# Reading a Nanobody Interface on the SPEG Neighbor Protein Ig-like Domain

The target is the Ig-like domain of human SPEG neighbor protein.

Target sequence: PRVLEPLKDVVLIEGSAAKLTCRISAFPDPFIRWSKDGKELRDGPKYRYVFEDPDVVALVVRDGELADLGQYSINVTNPFGQCSDSARIL

Starting nanobody sequence: EVQLVESGGGLVQAGGFLRLSCELRGSTLSEYAMAWFRQAPGKEREFVAGMTREGYTFEFVKGRFTISRDNAKSTVYLQMSSLKPEDTAIYFCARQGGPTRFRTESTFAYWGRGTQVTVSS

Computed backbone of the complex, before any changes:
Amino acid sequence: PRVLEPLKDVVLIEGSAAKLTCRISAFPDPFIRWSKDGKELRDGPKYRYVFEDPDVVALVVRDGELADLGQYSINVTNPFGQCSDSARIL
Amino acid sequence: EVQLVESGGGLVQAGGFLRLSCELRGSTLSEYAMAWFRQAPGKEREFVAGMTREGYTFEFVKGRFTISRDNAKSTVYLQMSSLKPEDTAIYFCARQGGPTRFRTESTFAYWGRGTQVTVSS
């Protein structure tokens, strides 16, 4: 797998959503895991995994609070390897 | 109607081996990605191993668990070795819901009821 366009740092506004976005190239199609400070984030009401055609992968962090600041990472894994990227929510 | 039936769970000593089976009914095994997940008591469900529709595999419990399939039997397997007490969990088989390019737990639409694996010391 390969990161085509990397993540960029984003600013969090309290009570609002923040979106981290990148573009990924991988074959076979990969599994995606997002983490914050090494802890895997679950797709759900707080953290939403977003996939946009053809190759955009994003994480939406909803209802922003000070605890949401920090380093977020994406792990992209398929049978031939893995790649990762990181960015900060400020 | 798509159904997934897991079997092969049970009680096993630490260091032991177990092979789980997941029979897929009502769908063609090779048309969708398949995965094994597990959930320990009090923990969130986690991804264990996956197989692409093309048959490529990868395992997140590196060196100890291997996913495989037998298309003629419509069955996916999880071979577990060097089992540890922390592997104790309900193991679920799941099938991808559609032809998405990216996978995470929420992209799997069909789930079995799970099979219990208990590893004693």

Every structure here is a computer model, and how well each variant binds is judged from those models, not measured in a laboratory. Residues are numbered sequentially along each chain, not by an antibody scheme.

## The middle of CDR3

What happens to the starting nanobody when F102, in CDR3, is replaced by leucine (F102L)?

The variant is a poorer predicted binder, so the starting design remains the current lead. In that lead, the binder's F102 sits among the target's I24, P30, I32, F51, D55 and V57, a mostly nonpolar patch. The model finds no trustworthy position for L102. Leucine is nonpolar too, though smaller and without an aromatic ring, but with no reliable new contacts to read, the cause stays open.

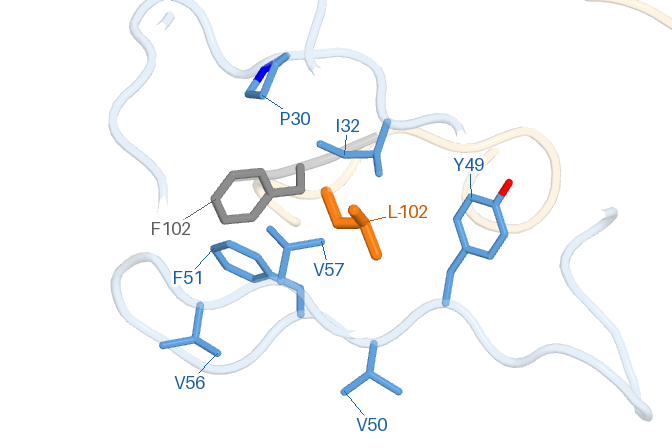
F102L in close-up, with the old side chain in gray, the new one in orange and target residues including P30, I32, F51 and V57 in blue. Here and below, any dashes link polar atoms that lie close in one sampled model; the discussion ignores those that don't recur across predictions.

Does the picture change if the same replacement is joined by one in CDR2, T52V + F102L?

This pair also comes out behind in the prediction, and the starting design is still the lead. Before the change, the binder's T52 rests against the target's P28, while F102 fills the patch described above. Neither new side chain can be placed with confidence. Valine is close to threonine in size but lacks its hydroxyl. Since F102L also falls behind by itself, this variant cannot say whether T52V helps or harms.

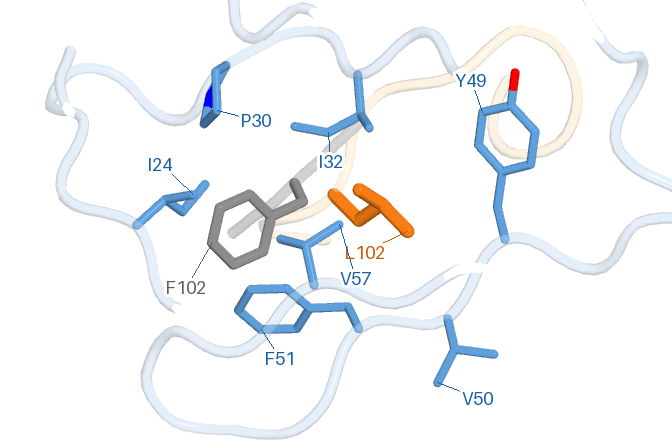
F102L in close-up, with target residues including I24, P30, I32 and F51.

Further along CDR3, what does an arginine do in place of T107 (T107R)?

It makes a much poorer predicted binder, and the lead does not move. T107 lies against the target's F51 in the starting model. Arginine is far longer than threonine and carries a positive charge, yet the model offers no dependable placement for it. The contacts therefore do not explain why the drop is so large.

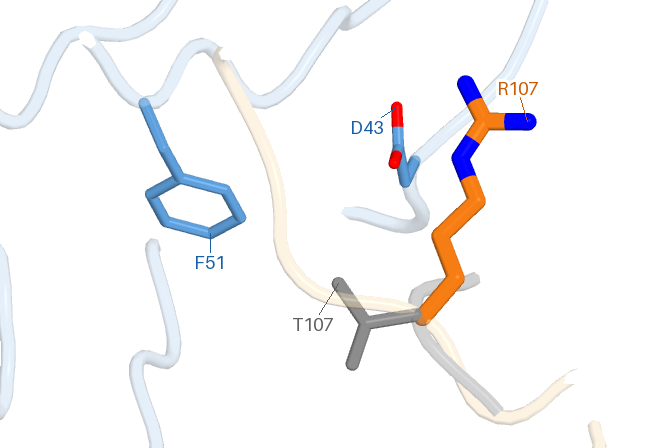
T107R in close-up, laid onto the earlier design's pose, with the target's D43 and F51.

Now take two neighbors in CDR3 together: how does R103L + T104S compare with the starting design?

The double variant comes out ahead in the prediction and becomes the current lead. R103's side chain had hydrogen-bonded to the backbone of the target's D29 and touched D29 and F31. L103 gives that up and lies on P30 and F31 instead, while the backbone hydrogen bonds between residue 103 and the target's P30 and I32 survive. At 104, serine keeps threonine's contacts with Y49 and F51 but loses its side chain's hydrogen bond to the backbone of I32. A nonpolar side chain plausibly suits P30 and F31, though the two replacements arrived together and the gain cannot be divided between them.

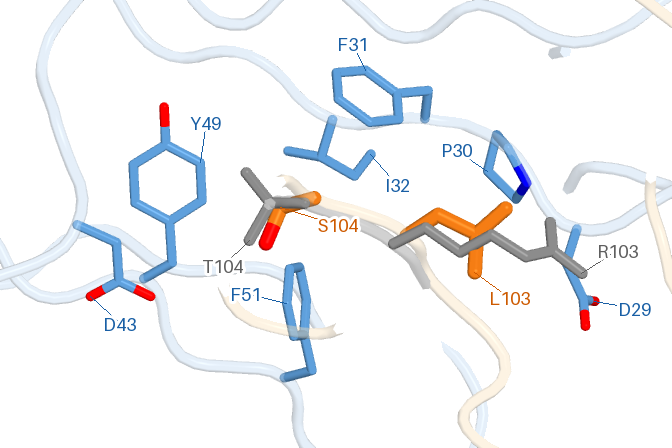
R103L and T104S in close-up, with target residues including D29, P30, F31, Y49 and F51.

## CDR2 and the flanks of CDR3

With L103 and S104 now in the lead, what follows from shortening an acid in CDR2 and removing a ring late in CDR3, E54D + F108I?

The result is a poorer predicted binder, and the lead holds. E54 only grazes the target's F27 and P28, and D54 keeps just the slight touch on F27. F108 had a light contact with the target's F31, and I108 has no lasting contact with the target at all. Elsewhere, R101 gains a side-chain hydrogen bond to the backbone of A26 and a contact with D29. Against that, F37 no longer meets F31, L103 leaves P30, and S106 loses its hydrogen bond to D43. Losing the aromatic ring beside F31 may contribute, but the pair does not isolate it.

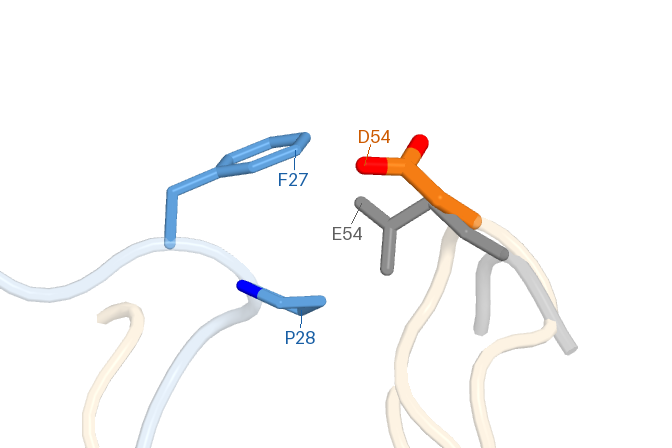
E54D in close-up, with the target's F27 and P28.

What if CDR2 gains a positive charge while CDR3 loses a little bulk, Y56R + L103V?

This variant is a much poorer predicted binder, so the lead is unchanged. The binder's Y56 covers the target's P28, P79 and F80, and L103 lies on P30 and F31 while its backbone bonds to P30 and I32. Neither R56 nor V103 has a position worth trusting. Arginine's charge is a doubtful match for two prolines and a phenylalanine, which is an inference, and the share owed to valine is unknown.

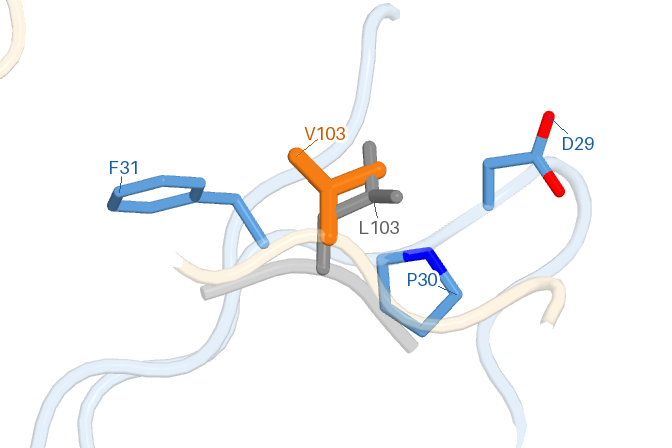
L103V in close-up, with the target's D29, P30 and F31.

E105 and aspartate carry the same charge, so how much does one carbon of length matter in E105D?

Hardly at all: the variant is predicted to bind about as well as the lead, which stays in place. E105, in CDR3, forms a salt bridge with the target's R42. D105 does not; it sits near the target's E40, where like charges face each other, and F37 also loses its contact with F31. Those changes look unfavorable, yet the prediction barely registers them. One possible reason is that the binder's E44 also pairs with R42.

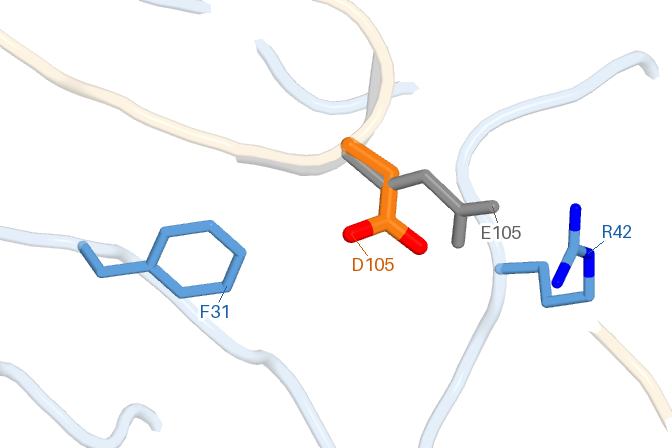
E105D in close-up, with the target's F31 and R42.

Two nonpolar side chains are exchanged for other nonpolar ones in F58W + L103M. Does that matter?

The prediction puts this variant level with the lead, so nothing is carried forward. F58, in CDR2, touches the target's F31, N78 and P79; W58 keeps N78 and P79 but not F31. M103 stays on P30 and F31, adds D29, and retains the backbone hydrogen bonds to P30 and I32. Since the nonpolar character is kept at both positions, a flat result is reasonable, although two opposing effects could also cancel.

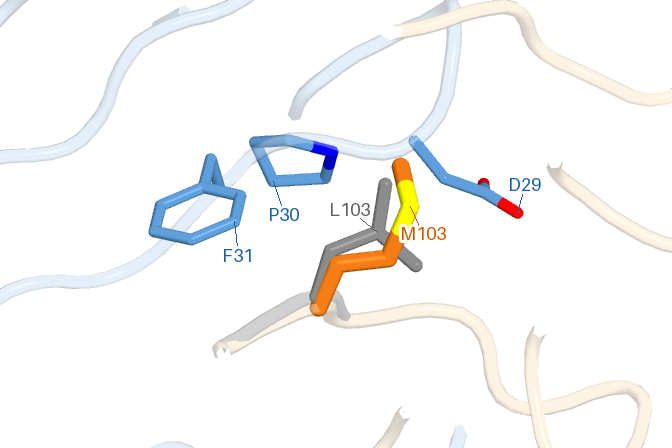
L103M in close-up, with the target's D29, P30 and F31.

## CDR3 again, and its neighbor Y56

F102L returns, this time on a lead that carries L103 and S104. How does it fare?

It is now a better predicted binder and becomes the current lead. L102 holds on to the target's P30 and F51 but gives up I24, I32, D55 and V57. Around it, T52 gains a contact with D29, and R101 gains contacts with F27 and D29, while Y56 moves off P28. The smaller side chain may let its neighbors settle closer to the target. The same replacement fell behind on the starting design, so its value seems to depend on residues 103 and 104, though which of them matters is not shown.

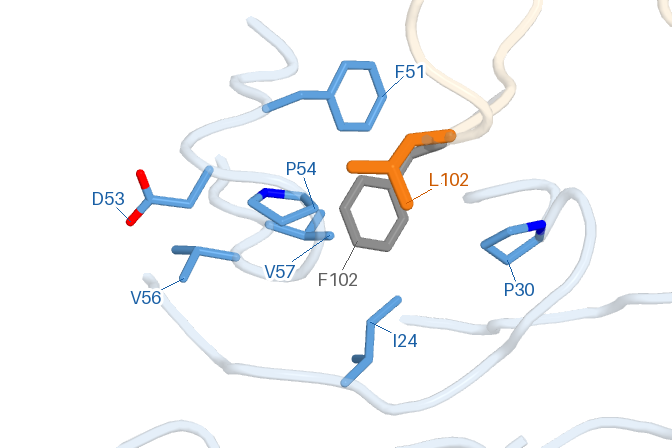
F102L in close-up, with target residues including I24, P30, F51 and P54.

Suppose two nonpolar contacts are handed to polar side chains, Y56Q + L103S. What then?

The variant falls far behind in the prediction, and the lead carrying L102, L103 and S104 stands. Y56 touches the target's P79 and F80, and L103 lies on D29, P30 and F31, with its backbone bonded to P30 and I32. The model commits to no position for either Q56 or S103. Polar groups are a likely mismatch for these largely nonpolar surfaces, but the two positions cannot be judged apart.

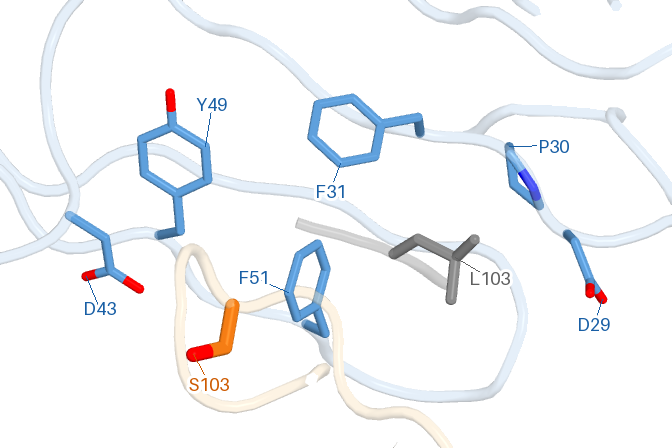
L103S in close-up, laid onto the earlier design's pose, with target residues including D29, P30, F31 and F51.

T107R also returns, now beside L102, L103 and S104. Does the new setting matter?

It appears to matter a great deal: this is a far better predicted binder, and it takes over as the lead. R107 keeps T107's contact with the target's F51 and adds a salt bridge with D53, a natural match of opposite charges. Nearby, Y56 regains P28, T100 reaches D53 and R101 touches A26. In exchange, T52 leaves P28, R101 leaves D29 and L103 leaves P30. On the starting design this same replacement did badly, so the benefit is not arginine's alone; which of the three altered neighbors makes room for it remains unknown.

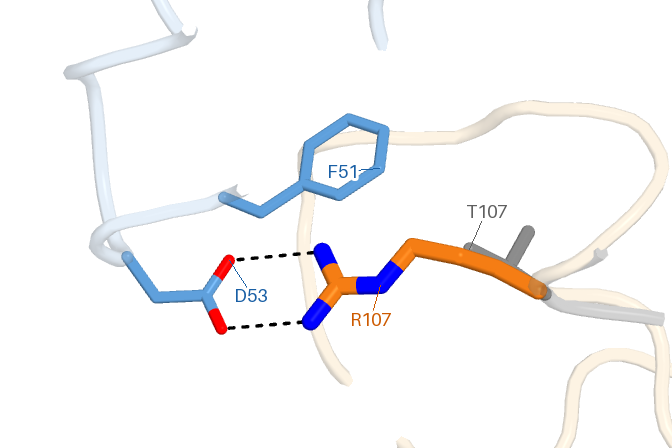
T107R in close-up, with the target's F51 and D53.

Is bulk at 107 enough, or does the charge count? R107I puts that to the test.

The variant comes out far behind in the prediction, and R107 stays. In the lead, R107 touches F51 and pairs with D53. Isoleucine could in principle meet F51, but it has no charge to offer D53, which probably accounts for much of the loss. No reliable position for I107 is available to confirm this.

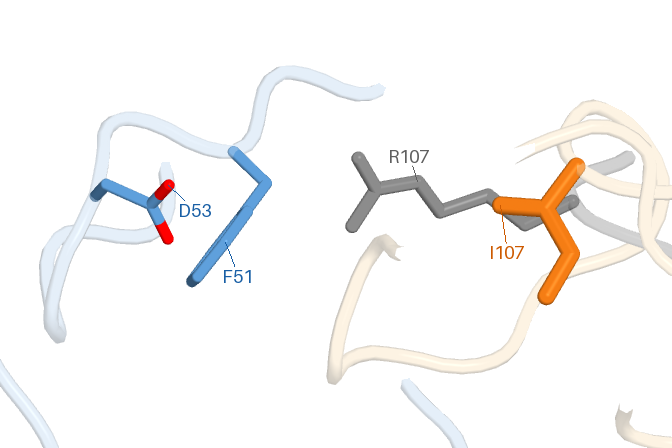
R107I in close-up, with the target's F51 and D53.

## The end of CDR3 and the edge of CDR2

F108 is aromatic and leucine is not. What does F108L do to the lead?

It produces a much poorer predicted binder, and the lead stands. F108 lies against the target's F31, whereas L108 scarcely reaches it. R101 regains D29 but loses A26 and F27, and E105 ends up near the like-charged E40. The aromatic ring seems to be the better partner for F31, in keeping with the weaker showing of the earlier pair that included F108I.

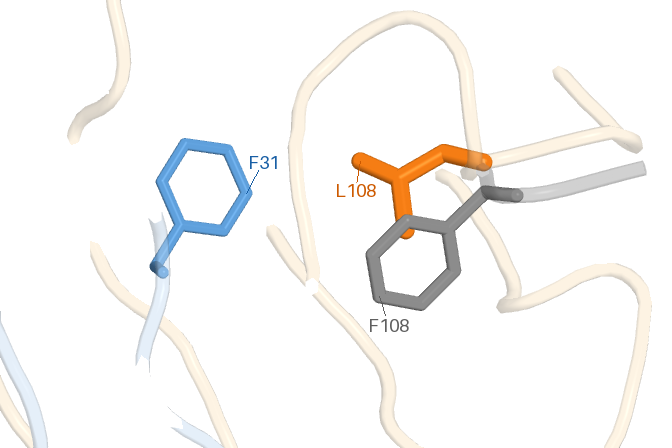
F108L in close-up, with the target's F31.

What if the two adjacent leucines both change, L102N + L103V?

This variant drops far behind in the prediction, leaving the lead as it was. L102 now touches the target's I24, P30, F51, P54, D55 and V57, while L103 meets D29 and F31 and keeps its backbone bonds to P30 and I32. Neither replacement can be placed reliably. Asparagine's polar side chain is probably a poor fit for so nonpolar a patch, but the variant does not separate it from the shorter V103.

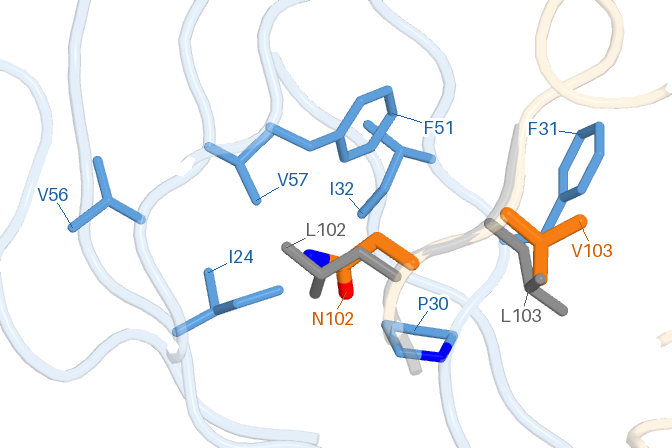
L102N and L103V in close-up, with target residues including I24, P30, F31 and F51.

Could a larger side chain that can also hydrogen-bond do better there, as in L102Y?

No; it is a much poorer predicted binder, and L102 remains. At first sight the contacts look generous. Y102 touches the target's I24, P30, I32, F51 and V57, and its side chain hydrogen-bonds to the backbone of P54, as does that of R101. But T52 loses D29 and T100 loses D53. The ring's bulk may disturb its neighbors, yet the contacts alone do not explain so large a fall.

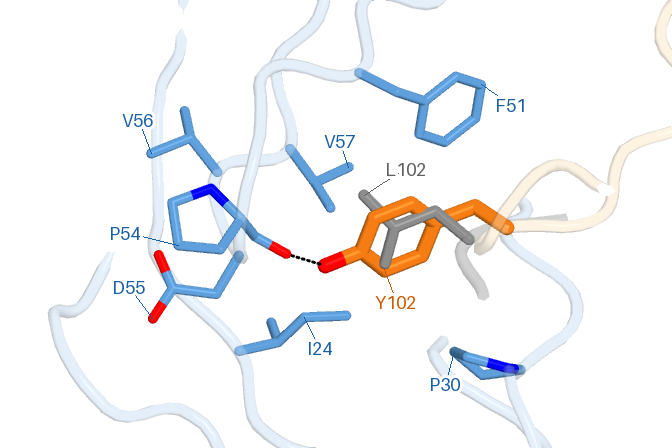
L102Y in close-up, with target residues including I24, P30, F51 and P54.

T57, in CDR2, sits at the rim. What does trimming it to alanine (T57A) do?

The variant is a poorer predicted binder, and the lead is kept. T57 only brushes the target's P79, and A57 does the same, so the contacts give no reason for the loss.

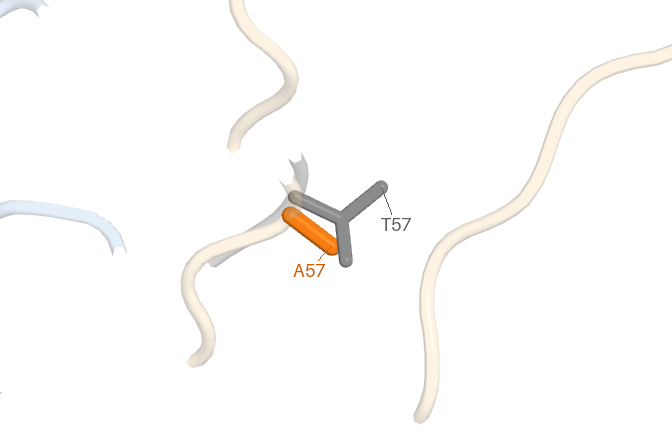
T57A in close-up, with no target residue close enough to be drawn.

## What this target wants from a binder

The best design overall is the starting nanobody with F102L + R103L + T104S + T107R. It is predicted to bind far better than the start, through an interface modelled with confidence.

Final nanobody sequence: EVQLVESGGGLVQAGGFLRLSCELRGSTLSEYAMAWFRQAPGKEREFVAGMTREGYTFEFVKGRFTISRDNAKSTVYLQMSSLKPEDTAIYFCARQGGPTRLLSESRFAYWGRGTQVTVSS

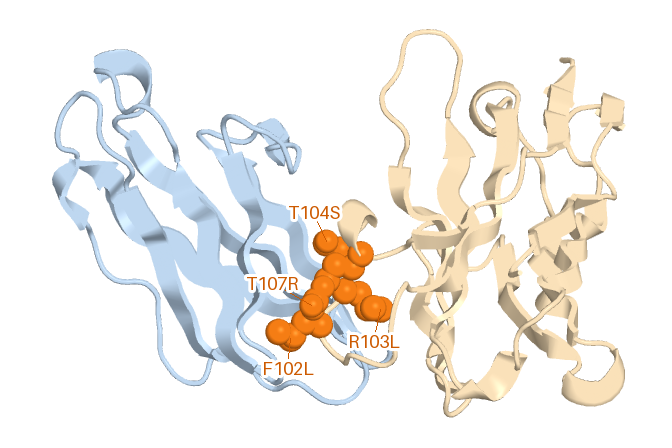
The whole final complex, with the target in pale blue, the binder in pale orange and the side chains that differ from the start as orange spheres.

The predictions favor a nonpolar center in CDR3. At 102, leucine does best once 103 and 104 have changed; tyrosine does badly there, and asparagine does badly in a pair. At 103, leucine works against P30 and F31, and methionine is tolerated alongside F58W. Serine and valine appear only in failing pairs, so the case against them is incomplete.

At 107, the predictions favor a positive charge facing D53, but only in the altered CDR3. At 108, they favor keeping phenylalanine against F31. Y56 is best left alone on its patch of P28, P79 and F80, although arginine and glutamine were tried there only with changes at 103. Position 58 seems to accept either phenylalanine or tryptophan, and 105 either acid. T57 is worth keeping, for reasons the contacts do not show.

What to avoid, then, is polarity in the nonpolar center, loss of the ring at 108 and loss of the charge at 107. One broader lesson stands out: F102L and T107R each fell behind on the starting design and came out ahead later, so a replacement that fails in one setting may deserve a second look after its neighbors change.